# Mutating a nanobody against an Ideonella cupin

The target is a cupin domain-containing protein from *Ideonella* sp.

Target sequence: MSQATPAVIRFDPAPAAAPEIDHPRPERREVGDPERRTWVLYDNAAEGLATGIWECDPGQWKIEFGPREHEYFIVLDGLCRVHDAAGRVESFGPGQAVFLPPNFKGSFEVVERMRKHFVIVER

Starting nanobody, numbered sequentially along the chain: EVQLVESGGGLVQAGGSLRLSCVASGITSKLLYMAWYRQPPGNERDWVATIMVNSIAYADSVKGRFTVSRDNAKNTLYLQMNSLEPEDTATYYCWDRFMRIWGQGTLVTVSS

The predicted pose of the binder on its target:
């Protein structure tokens, strides 16, 4: 008896499904009130893993990662900056990748409307 | 304002059942990545269950006894707790991963 063979999941540049839309919480906003658009293409709750496509309009808000929270993303379009607690700022454009480690505190800035592919893990 | 508000906690005898609710208000991610945690008195917050778009997982200590579900039309996450044990006594919190918000908690006390 065979199990169904797992299939790859395409990250389609033009996803057919509508995204889930949200905005940064008011108390965390630093610049603007950007619309964020999320497509979760795969998740595995047992591994605390979700991956997909994310878009965001320009803006800036505070972020704080938990002690078991990890995120990798690669920028496909646009420009973002990550501000850390020491005041250091890093910019990321198309083709550049980022890893946000556990306990990271800082701010996420979208300079130009951007799209990223993300993988998050929280075990 | 975005908020998560838990309810449904209370005092119950061992072997009993409770259903907790977590109502999301304001702009949310439609409950795409939600979790239940609990904090026993004097202890750290422990993971209980996670529900994502297409998957659900439970801590070993609650498997078979607890069931998480959601009703997106009501922006509500549920935790059905059956066969409760004194060790389940804790303040229960819901968590929205994408909005990065915690609820205020609801106390569950299980007496023997």
């Amino acid at each position: 008896m065979s199990q169904a063979t797992p299939a790859v999941i395409r990250f389609d540049p033009a996803p057919a499904a509508a995204p889930e839309i949200d905005h940064p919480r008011p108390e965390r906003r630093e610049v603007g009130d950007p619309e964020r658009r999320t497509w979760v293409l795969y998740d595995n709750a047992a591994e605390g893993l979700a991956t997909g496509i994310w878009e965001c309009d320009p803006g800036q808000w505070k972020i704080e990662f938990g002690p078991r929270e990890h995120e990798y993303f690669i920028v496909l379009d646009g420009l973002c900056r990550v501000h850390d607690a020491a005041g250091r700022v890093e910019s990321f454009g198309p083709g550049q990748a980022v890893f946000l480690p556990p306990n990271f505190k800082g701010s996420f800035e979208v300079v130009e409307r951007m799209r990223k592919h993300f993988v998050i893990v929280e075990r | 304002e975005v908020q998560l508000v838990e309810s449904g906690g209370g005092l119950v005898q061992a072997g009993g059942s409770l259903r907790l609710s977590c109502v999301a208000s304001g702009i949310t991610s439609k409950l795409l990545y939600m979790a239940w945690y609990r904090q026993p008195p004097g202890n750290e917050r422990d993971w209980v269950a996670t529900i994502m778009v297409n998957s659900i997982a439970y801590a070993d200590s609650v498997k078979g006894r607890f069931t998480v579900s959601r009703d997106n039309a009501k922006n509500t996450l549920y935790l059905q707790m059956n066969s409760l044990e004194p060790e389940d006594t804790a303040t229960y919190y819901c968590w929205d991963r994408f909005m990065r918000i915690w609820g205020q908690g609801t106390l569950v006390t299980v007496s023997s």

Every structure and binding effect described here is computed rather than measured.

## K30->R

The binder's K30, in CDR1, rests against target E20. Is the binder improved by K30->R? It appears not; predicted binding is unchanged. Arginine adds a salt bridge and a backbone hydrogen bond to E20, with no evident benefit.

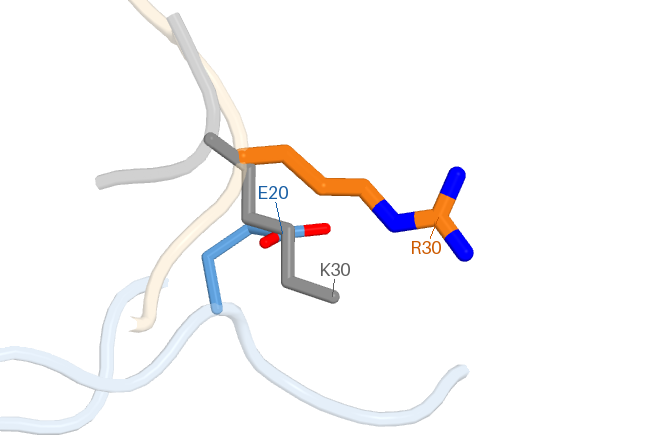
K30->R beside target E20, with the old side chain gray, the new one orange and the target blue. Dashes in these pictures mark polar contacts in a single prediction; only those that persist from model to model count as bonds in the text.

## S55->M

The binder's S55, in CDR2, hydrogen-bonds to target D43 and the backbone of A45, and touches N44. Would S55->M hold the target more firmly? No, far less firmly, the prediction says. The mutant has no reliable pose, but methionine lacks serine's hydroxyl and may be too bulky.

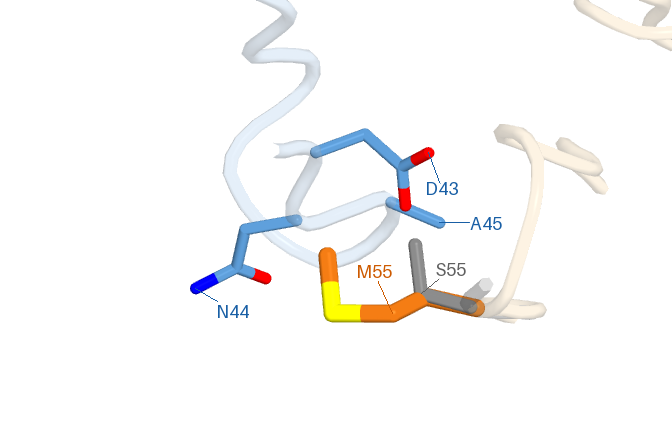
S55->M, overlaid on the earlier pose, with target D43, N44 and A45.

## S55->D

Does S55->D, which replaces the same hydrogen-bonding serine, cost affinity? Yes, predicted affinity falls. The pose is again uncertain, though an aspartate would plausibly be repelled by target D43.

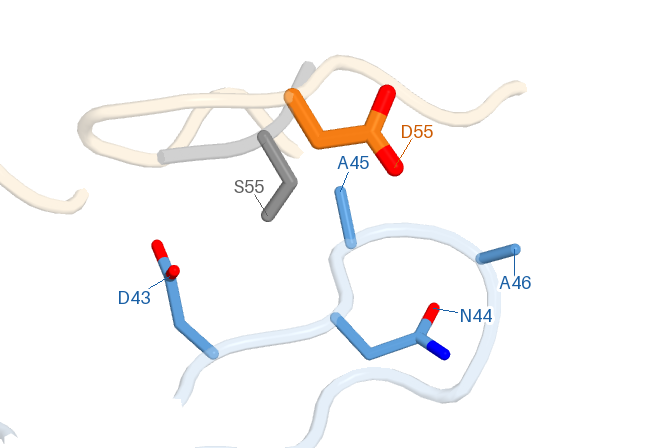
S55->D with target D43, N44, A45 and A46.

## K30->P

Back at the lysine against target E20, how does K30->P look for binding? Unremarkable, with modelled binding unchanged. Proline touches target E20 and D22, while binder V2 gains target P26 and binder F98 loses target V40. Position 30 seems not to need a charge.

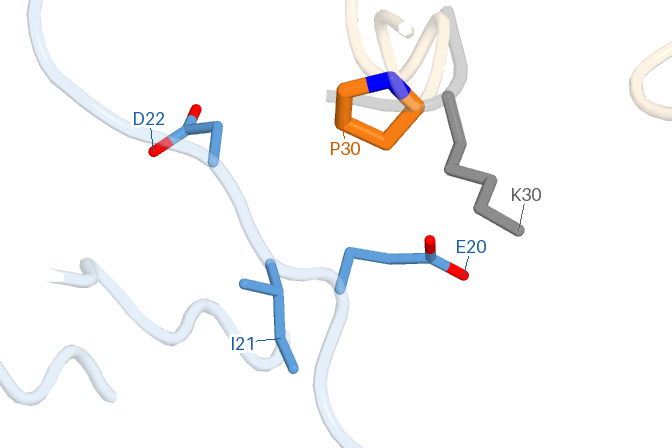
K30->P with target E20, I21 and D22.

## I27->F

The binder's I27, in CDR1, makes no lasting contact with the target. Does I27->F improve the binder? Apparently not; the prediction hardly moves. Phenylalanine finds no steady partner either.

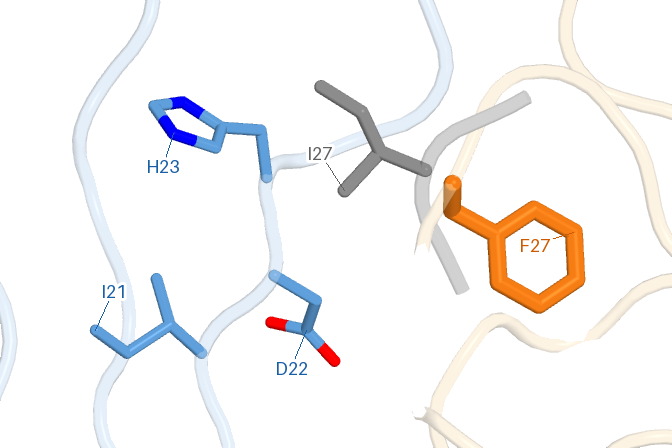
I27->F with target I21, D22 and H23.

## S29->D

Nearby, binder S29 only grazes target E20 and D22. Would S29->D give a firmer hold? No, the expected hold is about the same. Aspartate makes no consistent contact, which may be why its charge costs nothing near these acids.

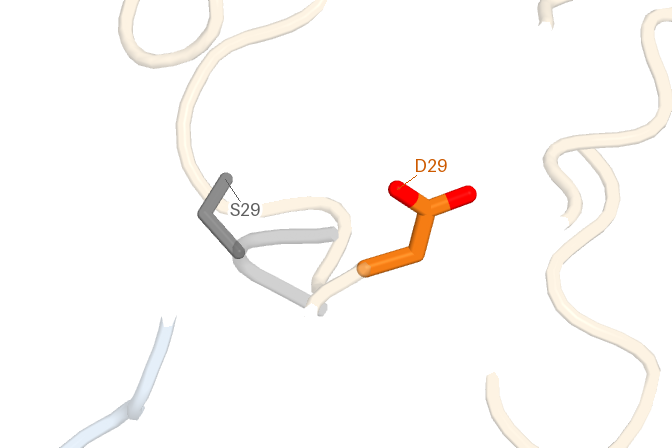
S29->D, with the old binder overlaid on the new pose and no target residue close enough to draw.

## M52->H

The binder's M52, in CDR2, nestles among target D43, N44, A45, G48 and L49. Does the M52->H mutant lose affinity? Yes, the predicted loss is large. No trustworthy pose emerges, but a rigid, polar ring probably fits poorly where flexible methionine lay.

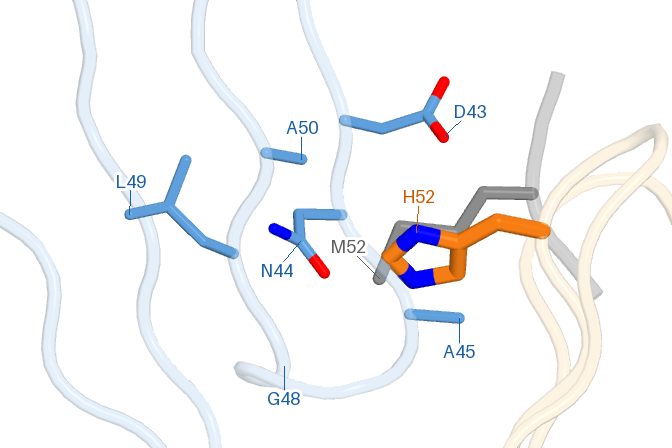
M52->H with target D43 to A45 and G48 to A50.

## A57->G

Also in CDR2, binder A57 presses against target A45 and A46. How does A57->G look? Promising: predicted binding improves, and this becomes the best design so far.

Glycine only brushes those alanines, and binder F98 loses its contact with target I120, so the contacts do not explain the gain. Removing the methyl group may relieve crowding or let the backbone relax.

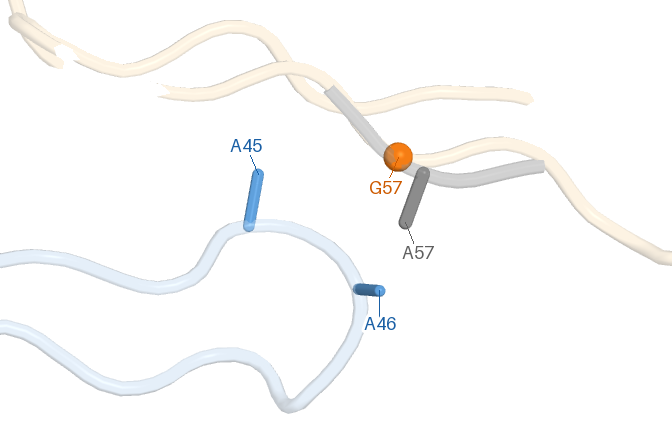
A57->G with target A45 and A46.

## S55->R

With G57 carried forward, binder S55 still hydrogen-bonds to target D43 and A45. Would S55->R tighten the grip? No, the computed grip is far weaker, with no dependable pose. Even a charge opposite to D43's fails, which suggests that serine's small size and hydroxyl are what count.

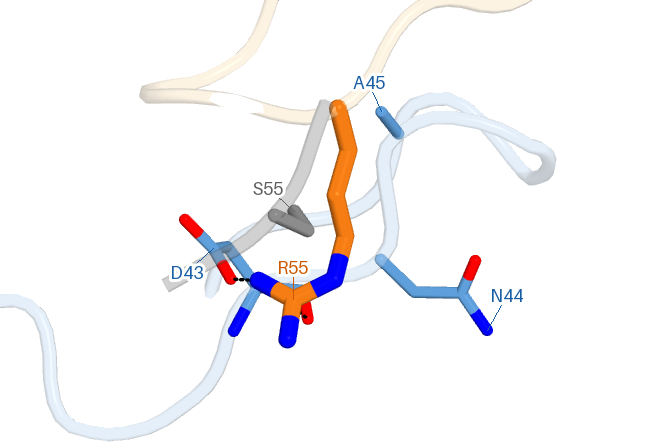
S55->R with target D43, N44 and A45.

## G57->T

The binder's new G57 skims target A45 and A46. Does G57->T give up affinity? Yes, a great deal, by prediction. The pose is unresolved, but the trend suggests tight space: glycine beats alanine, and branched threonine does worst.

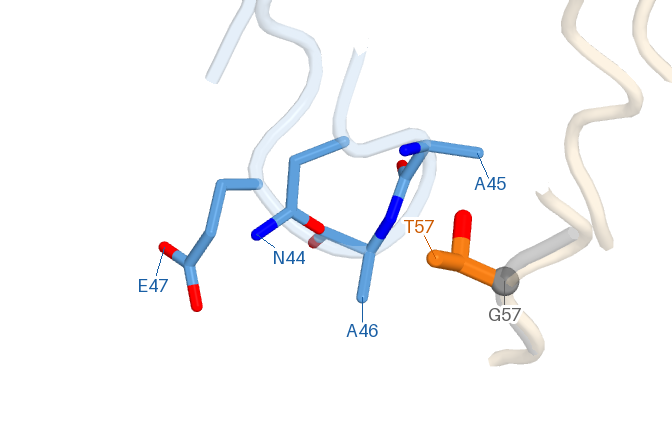
G57->T, overlaid on the earlier pose, with target N44 to E47.

## R100->Q

The binder's R100, in CDR3, forms a salt bridge with target E69, touches R28 and F65, and hydrogen-bonds to R25 and the backbone of E64. How does R100->Q look for binding? Promising: modelled binding improves, and Q100 joins G57 in the best design so far.

Glutamine keeps both hydrogen bonds, loses the salt bridge and adds a hydrogen bond to target R28. Elsewhere, binder V2 meets target R25, and binder Y33 hydrogen-bonds to target E122. A neutral amide may suit the neighborhood of two target arginines better than another positive charge.

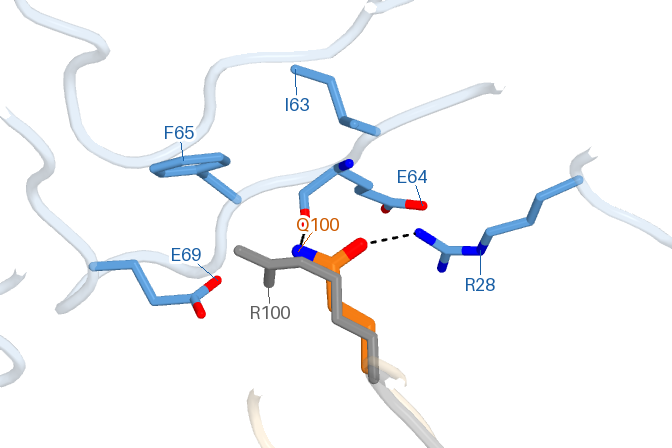
R100->Q with target R28, E64, F65 and E69.

## W95->H

The binder's W95, in CDR3, lightly touches target E69 and E122. Is the binder improved by W95->H? It appears not; predicted binding stays level. Histidine just reaches E69. Binder Y33 trades its hydrogen bond to target E122 for one to the G48 backbone, binder F98 gains target V40, and binder R97 loses a salt bridge to target E71. These shifts may cancel out.

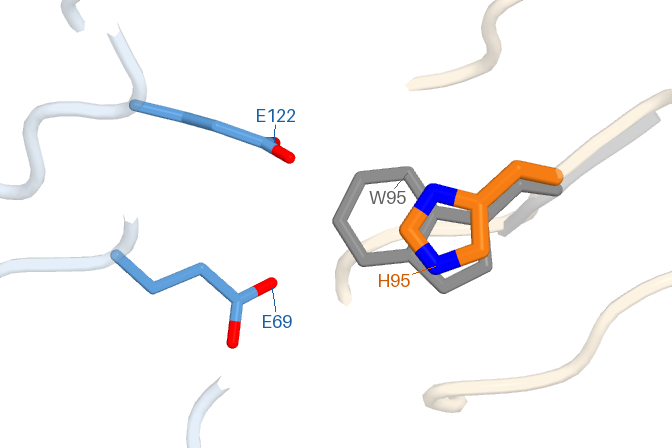
W95->H with target E69 and E122.

## W95->F

Would W95->F, at the same lightly engaged tryptophan, hold the target more firmly? No, less firmly, as computed. Phenylalanine grazes only target E122. The binder's Y33 and R97 again lose their bonds to target E122 and E71, and its V2 also leaves target R25. The contacts give no clear cause, though tryptophan and histidine share a ring NH that may suit these acidic surroundings.

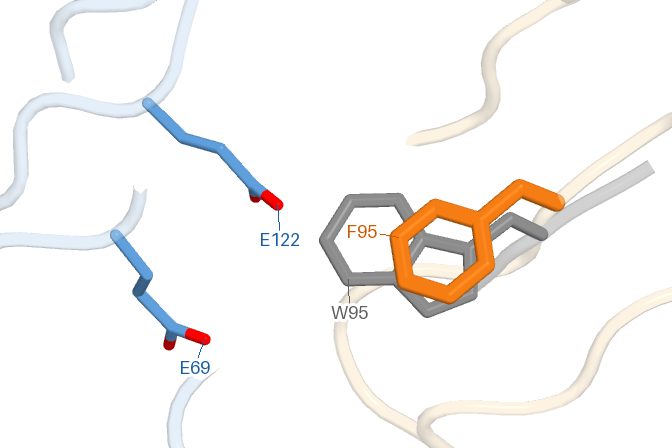
W95->F with target E69 and E122.

## S29->R

Binder S29 now sits at the fringe of target E20, I21 and D22. Does the S29->R mutant lose affinity? No, it makes a large predicted gain, and R29 joins G57 and Q100 in the best design so far.

Arginine lies against all three residues and forms a salt bridge with D22. Binder F98 also gains target T38, while binder R97 loses its bridge to target E71. Arginine likely has the reach and charge to engage an acidic patch that serine and aspartate leave unused.

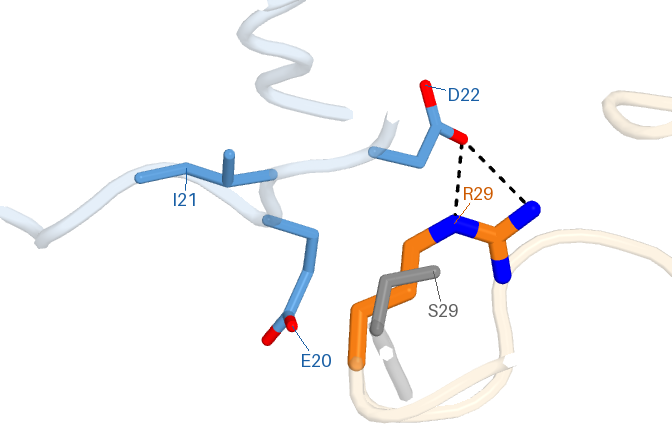
S29->R with target E20, I21 and D22.

## L32->R

The binder's L32, in CDR1, leans on target E20 and T38. How does L32->R look? Poor; predicted binding deteriorates sharply. The new arginine forms a salt bridge with target D22 but leaves T38. Binder R29 loses target I21, binder K30 loses its backbone hydrogen bond to target E20, and binder Y33 shifts from target I120 to A50. A second arginine at D22 may unsettle the whole loop.

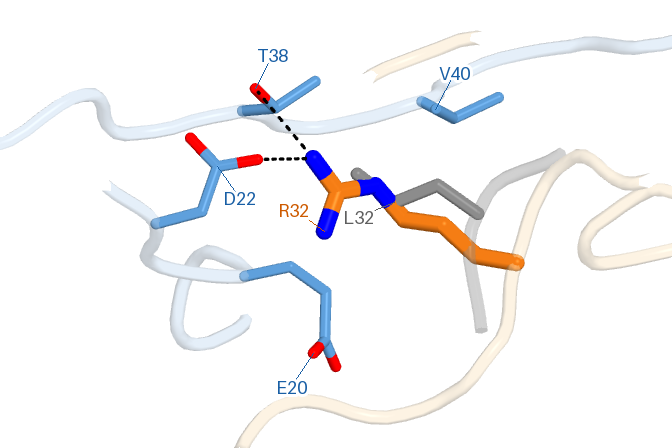
L32->R with target E20, D22, T38 and V40.

## R97->M

The binder's R97, in CDR3, touches target I120 and forms a salt bridge with E69. Does R97->M improve the binder? It seems not; computed binding is much the same. Methionine lies against target E69, I120 and E122, binder Q100 gains a hydrogen bond to E69, and binder Y33 loses I120. The new contacts may offset the lost charge.

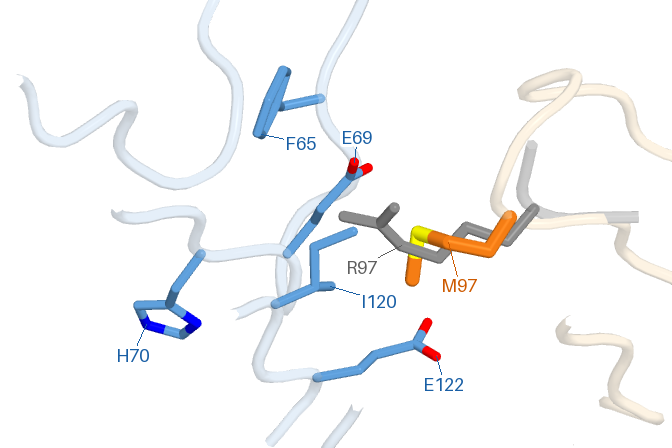
R97->M with target E69, H70, I120 and E122.

## L32->I

Returning to the leucine against target E20 and T38, would L32->I hold on more firmly? No, about as firmly as before, in the prediction. Isoleucine keeps both contacts, so a similar hydrophobic side chain seems sufficient. Binder Y33 and M52 gain target A50, Y33 loses target I120, and binder R97 regains its bridge to target E71, all to no net effect.

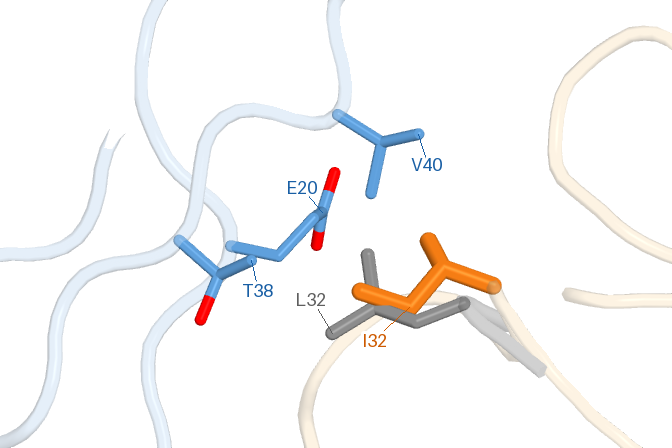
L32->I with target E20, T38 and V40.

## M52->K

Binder M52 still lies among target D43, N44, A45, G48 and L49. Does M52->K cost affinity? Yes, predicted affinity drops steeply. Lysine keeps D43 and A45 and hydrogen-bonds to the L49 backbone, but loses N44 and G48. Despite a few added contacts elsewhere, binder Q100 also loses its hydrogen bond to target R28. As with histidine, a polar group seems a poor substitute for methionine's snug fit.

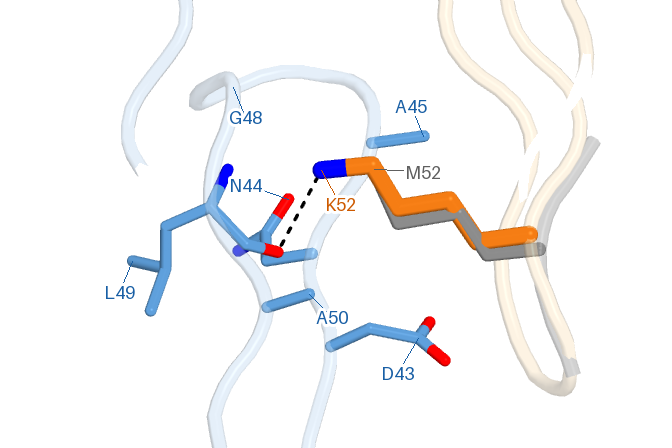
M52->K with target D43 to A45 and G48 to A50.

## S29->R, A57->G and R100->Q together

The best design overall carries these three mutations. It is predicted to bind far better than the starting nanobody, and its interface is modelled with confidence.

Final sequence: EVQLVESGGGLVQAGGSLRLSCVASGITRKLLYMAWYRQPPGNERDWVATIMVNSIGYADSVKGRFTVSRDNAKNTLYLQMNSLEPEDTATYYCWDRFMQIWGQGTLVTVSS

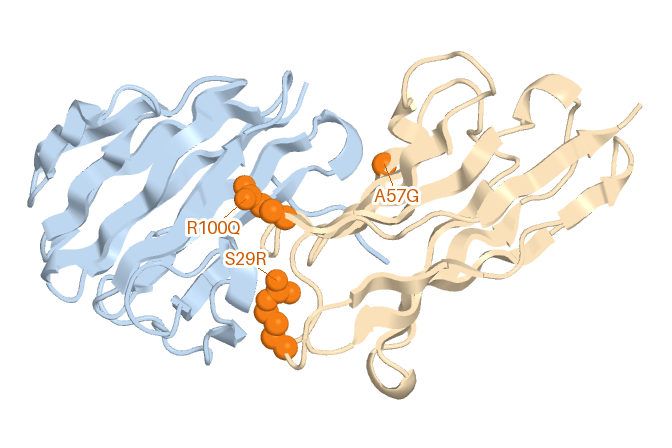
The final complex, with the target pale blue, the binder pale orange and the mutated side chains as orange spheres.

## What this target wants

In CDR1, the predictions favor a long, positive side chain at 29, reaching the target's acidic E20 to D22 stretch. They favor leucine or isoleucine at 32, against target T38, and penalize arginine there. Positions 27 and 30 tolerate the mutations tried.

In CDR2, they favor a close fit around target D43 to A45: flexible, nonpolar methionine at 52, backbone hydrogen bonds from 53 to 55, serine's small hydroxyl at 55 and glycine at 57. Every mutation that adds bulk or charge here lowers predicted binding.

In CDR3, they favor neutral, hydrogen-bonding glutamine at 100, beside target R25 and R28. Arginine or methionine serves at 97, and tryptophan or histidine is preferred to phenylalanine at 95. The binder's aromatic Y33 and F98 cover target I120, though neither is tested by mutation.

Above all, the predictions favor charge only where it fits: a new salt bridge accompanies a large gain at binder position 29, no change at 30 and a large loss at 32.